Interviewer: What surface does the binder cover?

Designer: A mostly helical patch on bacterial RuvC, the crossover junction endodeoxyribonuclease. It offers hydrophobic side chains and exposed backbone groups, bordered by polar residues and loops.

Interviewer: The target sequence is: MATTVRILGIDPGSRKTGYGIIESSGHRNVHVANGCLSLGDGELAPRLLKILRGLSEIIEEYAPEEVAIEETFVNRANAASALVLGQARGAAICAIAGSGVPMAEYAAAQVKVAIAGNGRAEKQQVQHMVKVLLNLQDKLSPDASDALAVALTHAHVRGTRVKTGIALSKAWG

The starting nanobody is: QVQLVETGGGLVQPGGSLRLSCTASGFISDYGWMTWYRQAPGKQRELVAVIHKDGFMLNYTDSVRGRFTISRDNTKNMVYLQMNSLKPEDTAVYYCNVEWDDSWGQGTQVTVSS

The two are predicted to dock like this:
Amino acid sequence: MATTVRILGIDPGSRKTGYGIIESSGHRNVHVANGCLSLGDGELAPRLLKILRGLSEIIEEYAPEEVAIEETFVNRANAASALVLGQARGAAICAIAGSGVPMAEYAAAQVKVAIAGNGRAEKQQVQHMVKVLLNLQDKLSPDASDALAVALTHAHVRGTRVKTGIALSKAWG
Amino acid sequence: QVQLVETGGGLVQPGGSLRLSCTASGFISDYGWMTWYRQAPGKQRELVAVIHKDGFMLNYTDSVRGRFTISRDNTKNMVYLQMNSLKPEDTAVYYCNVEWDDSWGQGTQVTVSS
């Protein structure tokens, strides 16, 4: 039986936080909604609160059954901005935790492999495939597209786990 | 430069079936996505179906969903398009491609006519 699951994908950011909702059943993924929380350039604490409240409202409105969020990458060149991004991500995680909805995390490379077929793919390639995979014709904001890519990655991982119950050793290579 | 070869086209009656096959130079397992397109006379080339290299994630244009099935066999280095319940509006030259490449094969003609 192909069970339909509603997935919320989140692309956290301190100035804009993207979200995307899909319904996934077997190989089929159907777009439900997407958007972006515009947080502005003001003080950090009010921006984090907008993330918490905004995502809590989105979760309440769309009632996703599973949530997928992108991991933060840190290196020496981006440590200060990565700390702020980590705080934005933390606010998003609090919204998810408050809802009780199960959460999964994905590295940027995992998203690229799942959506573009290549871990070194450019952002444009990922964004193109999001539209192809969801039959979307209209322009997407980059943040909304990235959030949908995270949701689709989760759908892919769910699907391959079901498929690889027998073929796990062959698929994970 | 990728070289693509499509086969399996032909003339069929409405409601009939055809199976298209595609191979590419090199190994298709090296391409993240394999895609079928079609182009009817006087129209733009349109996407029909797409399949991920792991064979699980895939999609179709709405007009063929439920009638067409894309699949791949990496061991045979082949991508397939099974076309059932064919309609006159499916008449077109069908092309396979790898995403991110502008090279095209000659395609294979599918004609659905009584």

Numbering runs sequentially along each chain, not by an antibody scheme. What kind of evidence are we discussing?

Designer: Every structure and outcome here is a computational prediction, with no assay behind it. Each trial is compared with the incumbent, the best design so far.

Interviewer: The first trial changes the binder's Gly32 to His and Asn59 to Leu.

Designer: Predicted affinity decreases sharply. Originally, Gly32 in CDR1 grazes the target's Ala116 and Gly117, while Asn59 in CDR2 hydrogen-bonds to the target's Asn135 and the backbone of Val132 and Leu133. The variant has no reliable modelled placement. Leucine's side chain cannot make those bonds, a plausible cause, though the substitutions aren't separated.

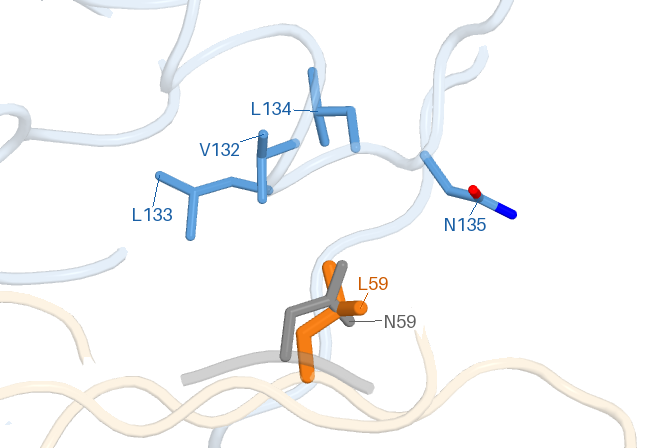
Asn59 to Leu beside target Val132, Leu133 and Asn135, with the old side chain gray, the new one orange and target residues blue. Each close-up shows one of several predicted models, with close polar atoms joined by dashes; some don't hold up in repeat predictions, and the text doesn't count them.

Interviewer: What about Phe56 to Met, in CDR2?

Designer: It scores level with the incumbent, which stays. The side chain trades the target's His27 and Gly159 for His156 and Lys163, while its backbone still hydrogen-bonds to His27. The aromatic ring seems dispensable.

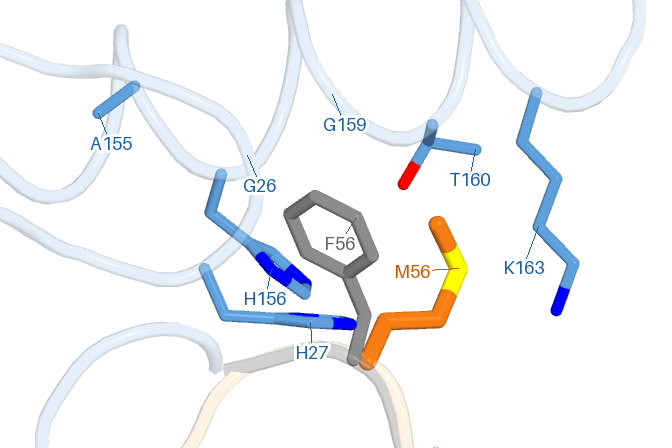
Phe56 to Met near target His27, His156, Gly159 and Lys163.

Interviewer: Next come Met34 to Leu, Leu58 to Met and Asp102 to Asn.

Designer: Predicted affinity is essentially unchanged, so none is kept. Binder positions 34 and 102 have no lasting target contact either way, and Met58 rests against the target's His27 as leucine does. The binder's Glu99 gains a hydrogen bond to the target's His128, without evident benefit.

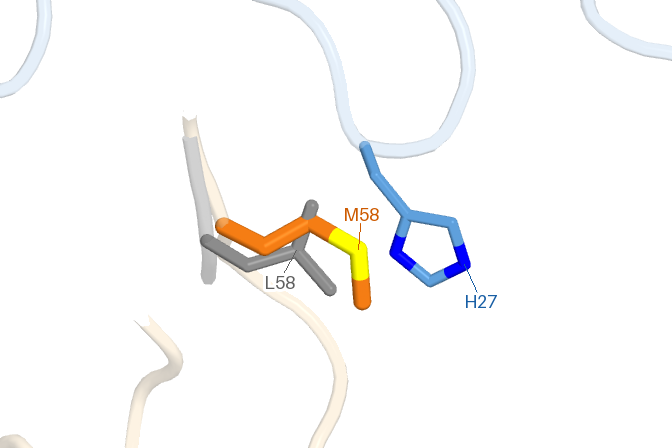
Leu58 to Met beside target His27.

Interviewer: And Gly32 to Leu with Asn59 to Met?

Designer: The pair scores far below the incumbent, and its position on the target is uncertain. Methionine also lacks the amide that Asn59 uses to bond along the target's backbone. That may be the cost, but Leu32's share is unknown.

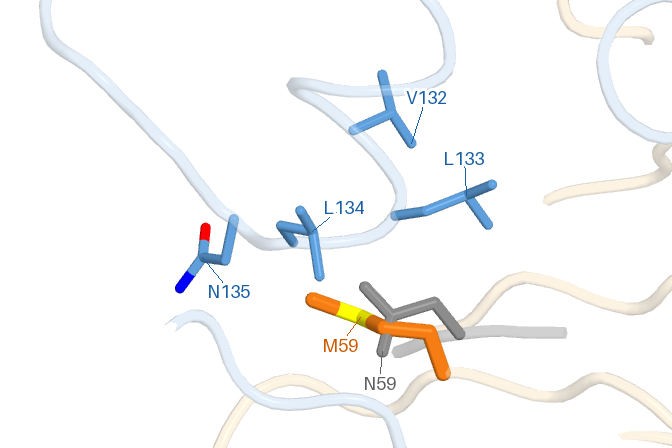
Asn59 to Met near target Val132, Leu133 and Asn135.

Interviewer: In CDR3, what does Trp100 to Phe do?

Designer: It is predicted to improve binding and becomes the incumbent. Both rings lie against the target's Gln125, His128 and Met129. Elsewhere, the binder's Glu99 bonds to His128, and its Phe56 leaves the target's Gly159. The smaller ring may fit more comfortably, but the contacts don't settle why.

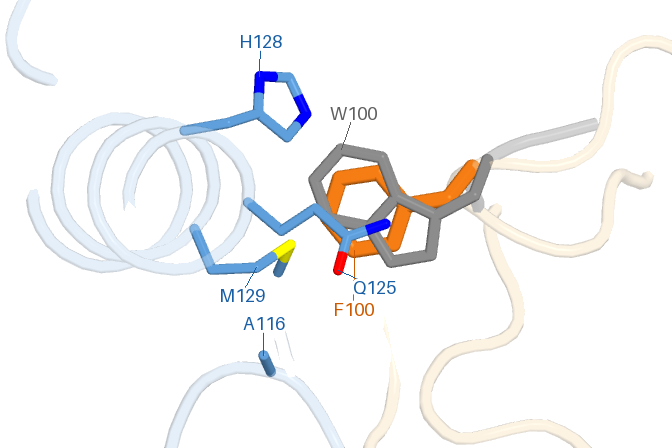
Trp100 to Phe against target Gln125, His128 and Met129.

Interviewer: Then Val50 to Phe, in CDR2?

Designer: That underperforms badly in silico. Valine sits against the target's Val132, whereas the phenylalanine variant has no dependable placement. I infer that the space is too tight for a ring.

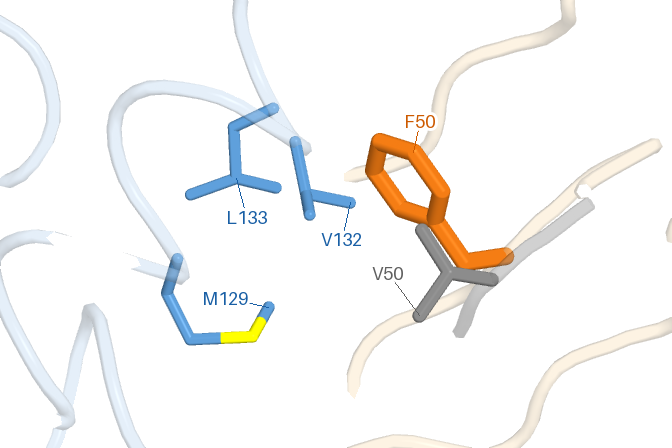
Val50 to Phe near target Met129, Val132 and Leu133.

Interviewer: How about Trp33 to Pro with Phe100 to Asn?

Designer: Predicted affinity decreases steeply. Trp33 in CDR1 normally covers the target's Ile115, Ala116, Met129 and Leu133 and hydrogen-bonds to the Ile115 backbone. With both aromatics gone, no convincing complex emerges. Lost hydrophobic burial is a likely reason, though either substitution could dominate.

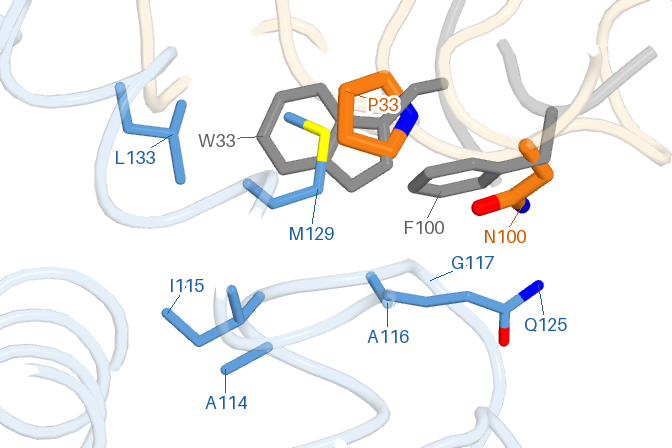
Trp33 to Pro and Phe100 to Asn around target Ile115, Ala116, Gln125, Met129 and Leu133.

Interviewer: What happens with Gly55 to His?

Designer: It scores below the incumbent. This CDR2 glycine brushes the target's His27, but histidine finds no steady partner, and the binder's Met57 loses touch with the target's Ile115. The loop may need glycine's flexibility.

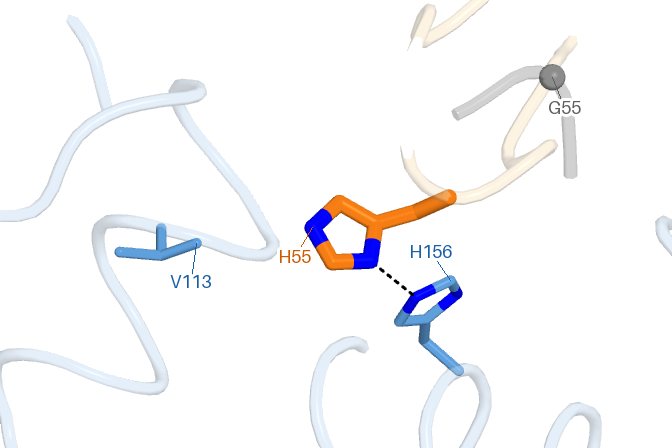
Gly55 to His near target Val113 and His156, with the old binder laid onto the new pose.

Interviewer: And Leu58 to Ser?

Designer: This is predicted to impair binding. Serine scarcely reaches the target's His27, where leucine sits snugly. The binder's Phe56 gains contact with His27 and Gly159, but Met57 again loses Ile115. Since methionine was tolerated, a sizeable nonpolar side chain probably suits the histidine ring.

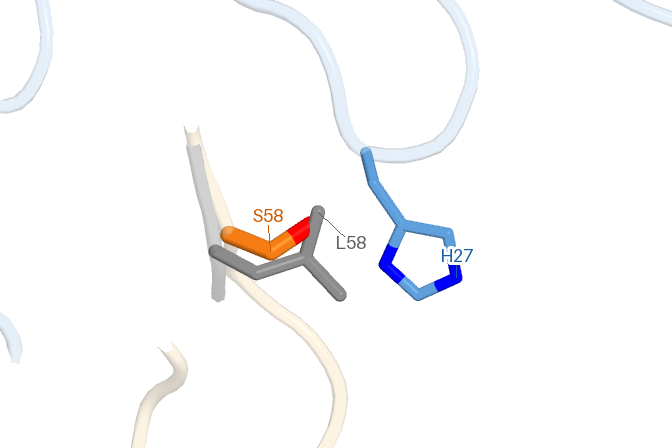
Leu58 to Ser beside target His27.

Interviewer: Now Gly32 to Leu, Phe56 to Gly and Glu99 to Pro together.

Designer: The combination outperforms the incumbent in silico and replaces it. Leu32 presses against the target's Ala116 and Gly117. Gly56 gives up side-chain contact with Thr160 and Lys163 but keeps its backbone bond to His27, and the binder's Gly55 and Leu58 now bond there through their backbones too. Pro99 exchanges glutamate's bond to the target's His128 for nonpolar contact with Met129.

Meanwhile, the binder's His52 settles against the target's His156 but loses its bond to Val113, and Trp33 loses some packing. CDR2 may be seating more closely, though no single substitution earns the credit. Leu32 is tolerated here, which casts more suspicion on Met59 earlier.

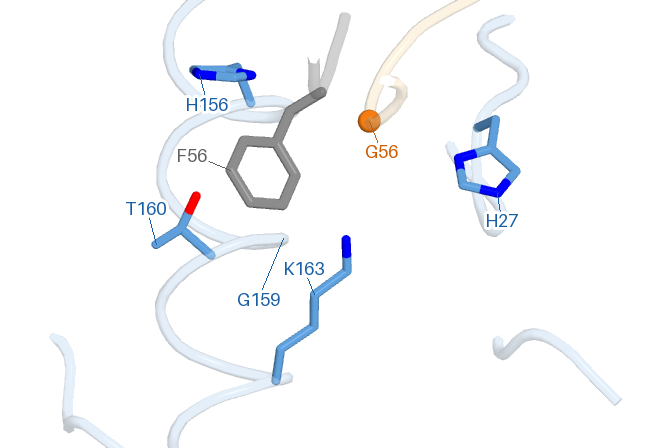
Phe56 to Gly near target His27, Thr160 and Lys163.

Interviewer: What follows from Leu58 to Gly and Asn59 to Arg?

Designer: A large decrease in predicted affinity. Gly58 retains the backbone bond to the target's His27 but loses the packing. Arg59 still bonds to Val132, yet only leans on Leu133 and Asn135. The binder's Gly55, Met57 and Tyr60 also lose interactions, suggesting that the whole stretch loosens.

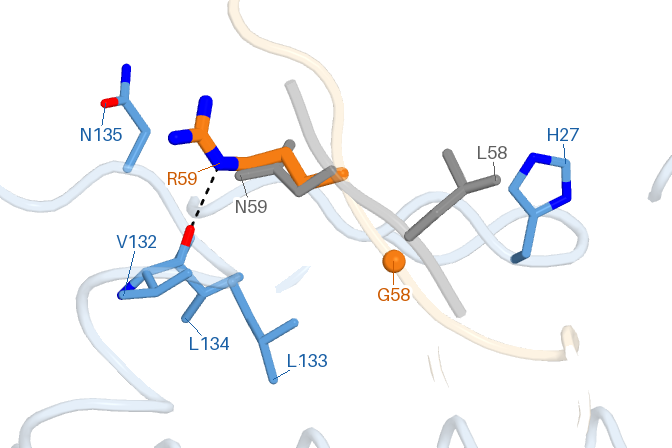
Leu58 to Gly and Asn59 to Arg near target His27, Val132, Leu133 and Asn135.

Interviewer: Take Leu32 to Asn, Asp54 to Glu and Asn59 to Ser.

Designer: Together they score far below the incumbent, with no trustworthy placement. Leu32's nonpolar contact is replaced by a polar group, and serine may be too short for Asn59's bonds. Asp54 only skims the target's His156 beforehand. The blame can't be apportioned.

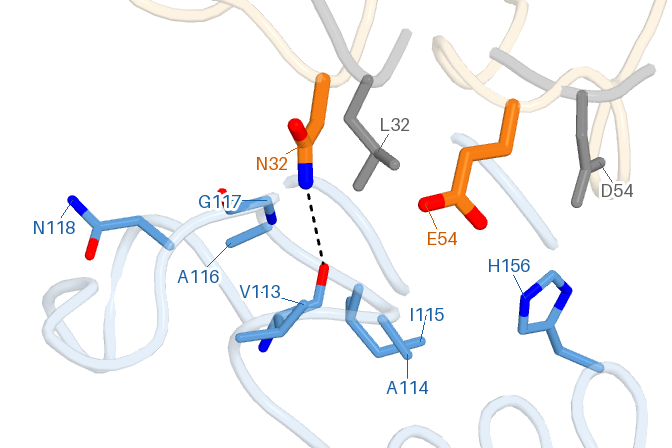
Leu32 to Asn and Asp54 to Glu near target Ala116, Gly117 and His156.

Interviewer: What about returning Phe100 to Trp?

Designer: Predicted affinity decreases. Tryptophan keeps the target's Gln125 and His128 but misses Ala116 and Met129, which phenylalanine reaches in this incumbent. The smaller ring is thus favored in both backgrounds, perhaps for its shape.

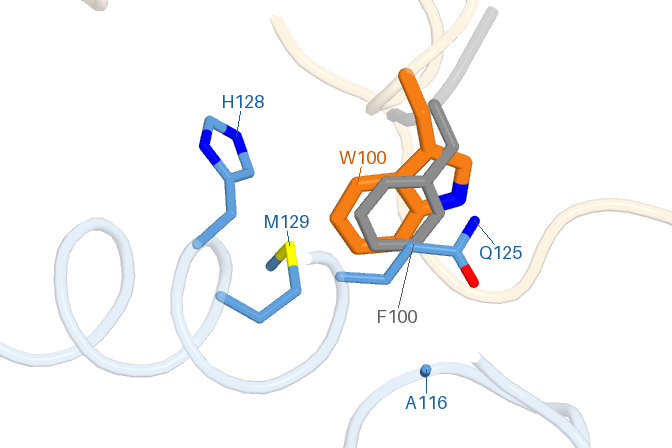
Phe100 to Trp among target Ala116, Gln125, His128 and Met129.

Interviewer: And Asp30 to Ser with His52 to Arg?

Designer: Predicted affinity increases, and both are carried forward. Arg52 keeps histidine's contact with the target's His156 while adding hydrogen bonds to it and to the Ala114 backbone. Position 30 in CDR1 makes no stable contact either way. Arginine's long reach is the likelier explanation, though it isn't tested alone.

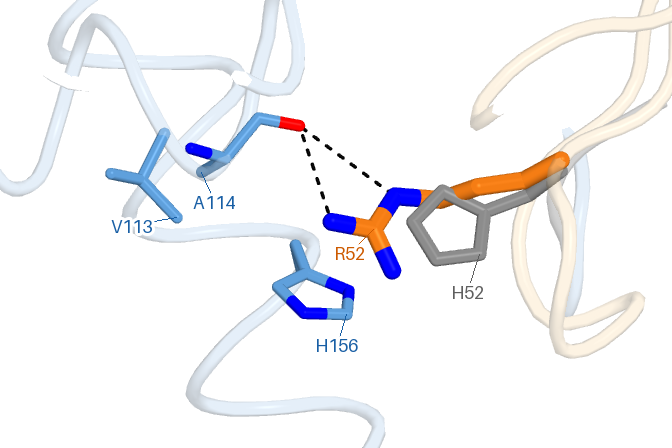
His52 to Arg near target Ala114 and His156.

Interviewer: Then Leu58 to Pro with Phe100 to Met?

Designer: They are predicted to impair binding severely. Pro58 still touches the target's His27, but proline has no backbone NH, and the bond disappears, as do those from the binder's Gly55 and Gly56. Met100 gains the target's Ala116 but loses His128. New contacts from the binder's Leu47 and Val50 apparently don't compensate.

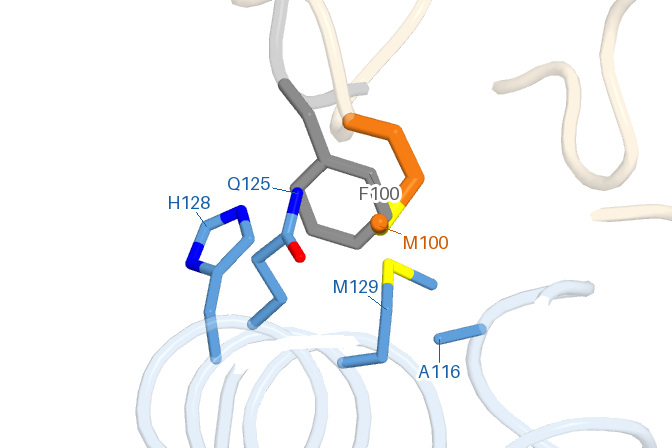
Phe100 to Met among target Ala116, Gln125, His128 and Met129.

Interviewer: Which design comes out best overall?

Designer: The one carrying Ser30, Leu32, Arg52, Gly56, Pro99 and Phe100. It scores far above the start, with a confidently predicted interface.

Its sequence is: QVQLVETGGGLVQPGGSLRLSCTASGFISSYLWMTWYRQAPGKQRELVAVIRKDGGMLNYTDSVRGRFTISRDNTKNMVYLQMNSLKPEDTAVYYCNVPFDDSWGQGTQVTVSS

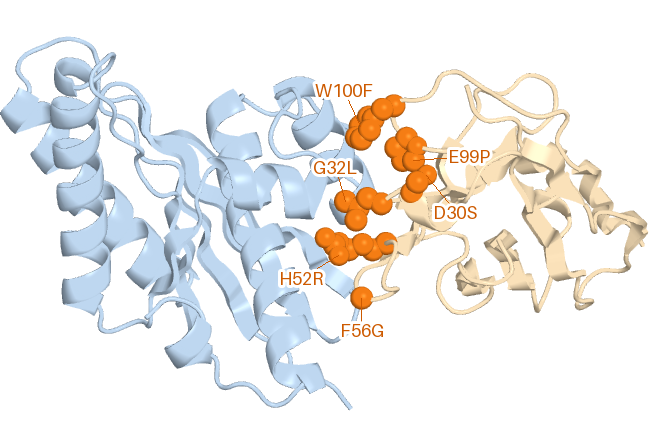
The whole final complex, with the target pale blue, the binder pale orange and changed side chains as orange spheres.

Interviewer: So what does this target want?

Designer: The predictions favor nonpolar cover for its helices: binder Trp33, Met57, Pro99 and Phe100 around target Met129 and Leu133, compact Val50 against Val132, and Leu32 against Ala116. They favor hydrogen bonds to exposed target backbone from Trp33, Arg52 and Asn59. Beside the target's His27, they favor binder glycines at 55 and 56 and a leucine-sized side chain at 58, with its backbone free to bond.

Avoid bulk at binder positions 50 and 55, tryptophan at 100, and small residues or proline at 58. Keep Asn59, since every variant replacing it scores far lower, although always alongside other substitutions.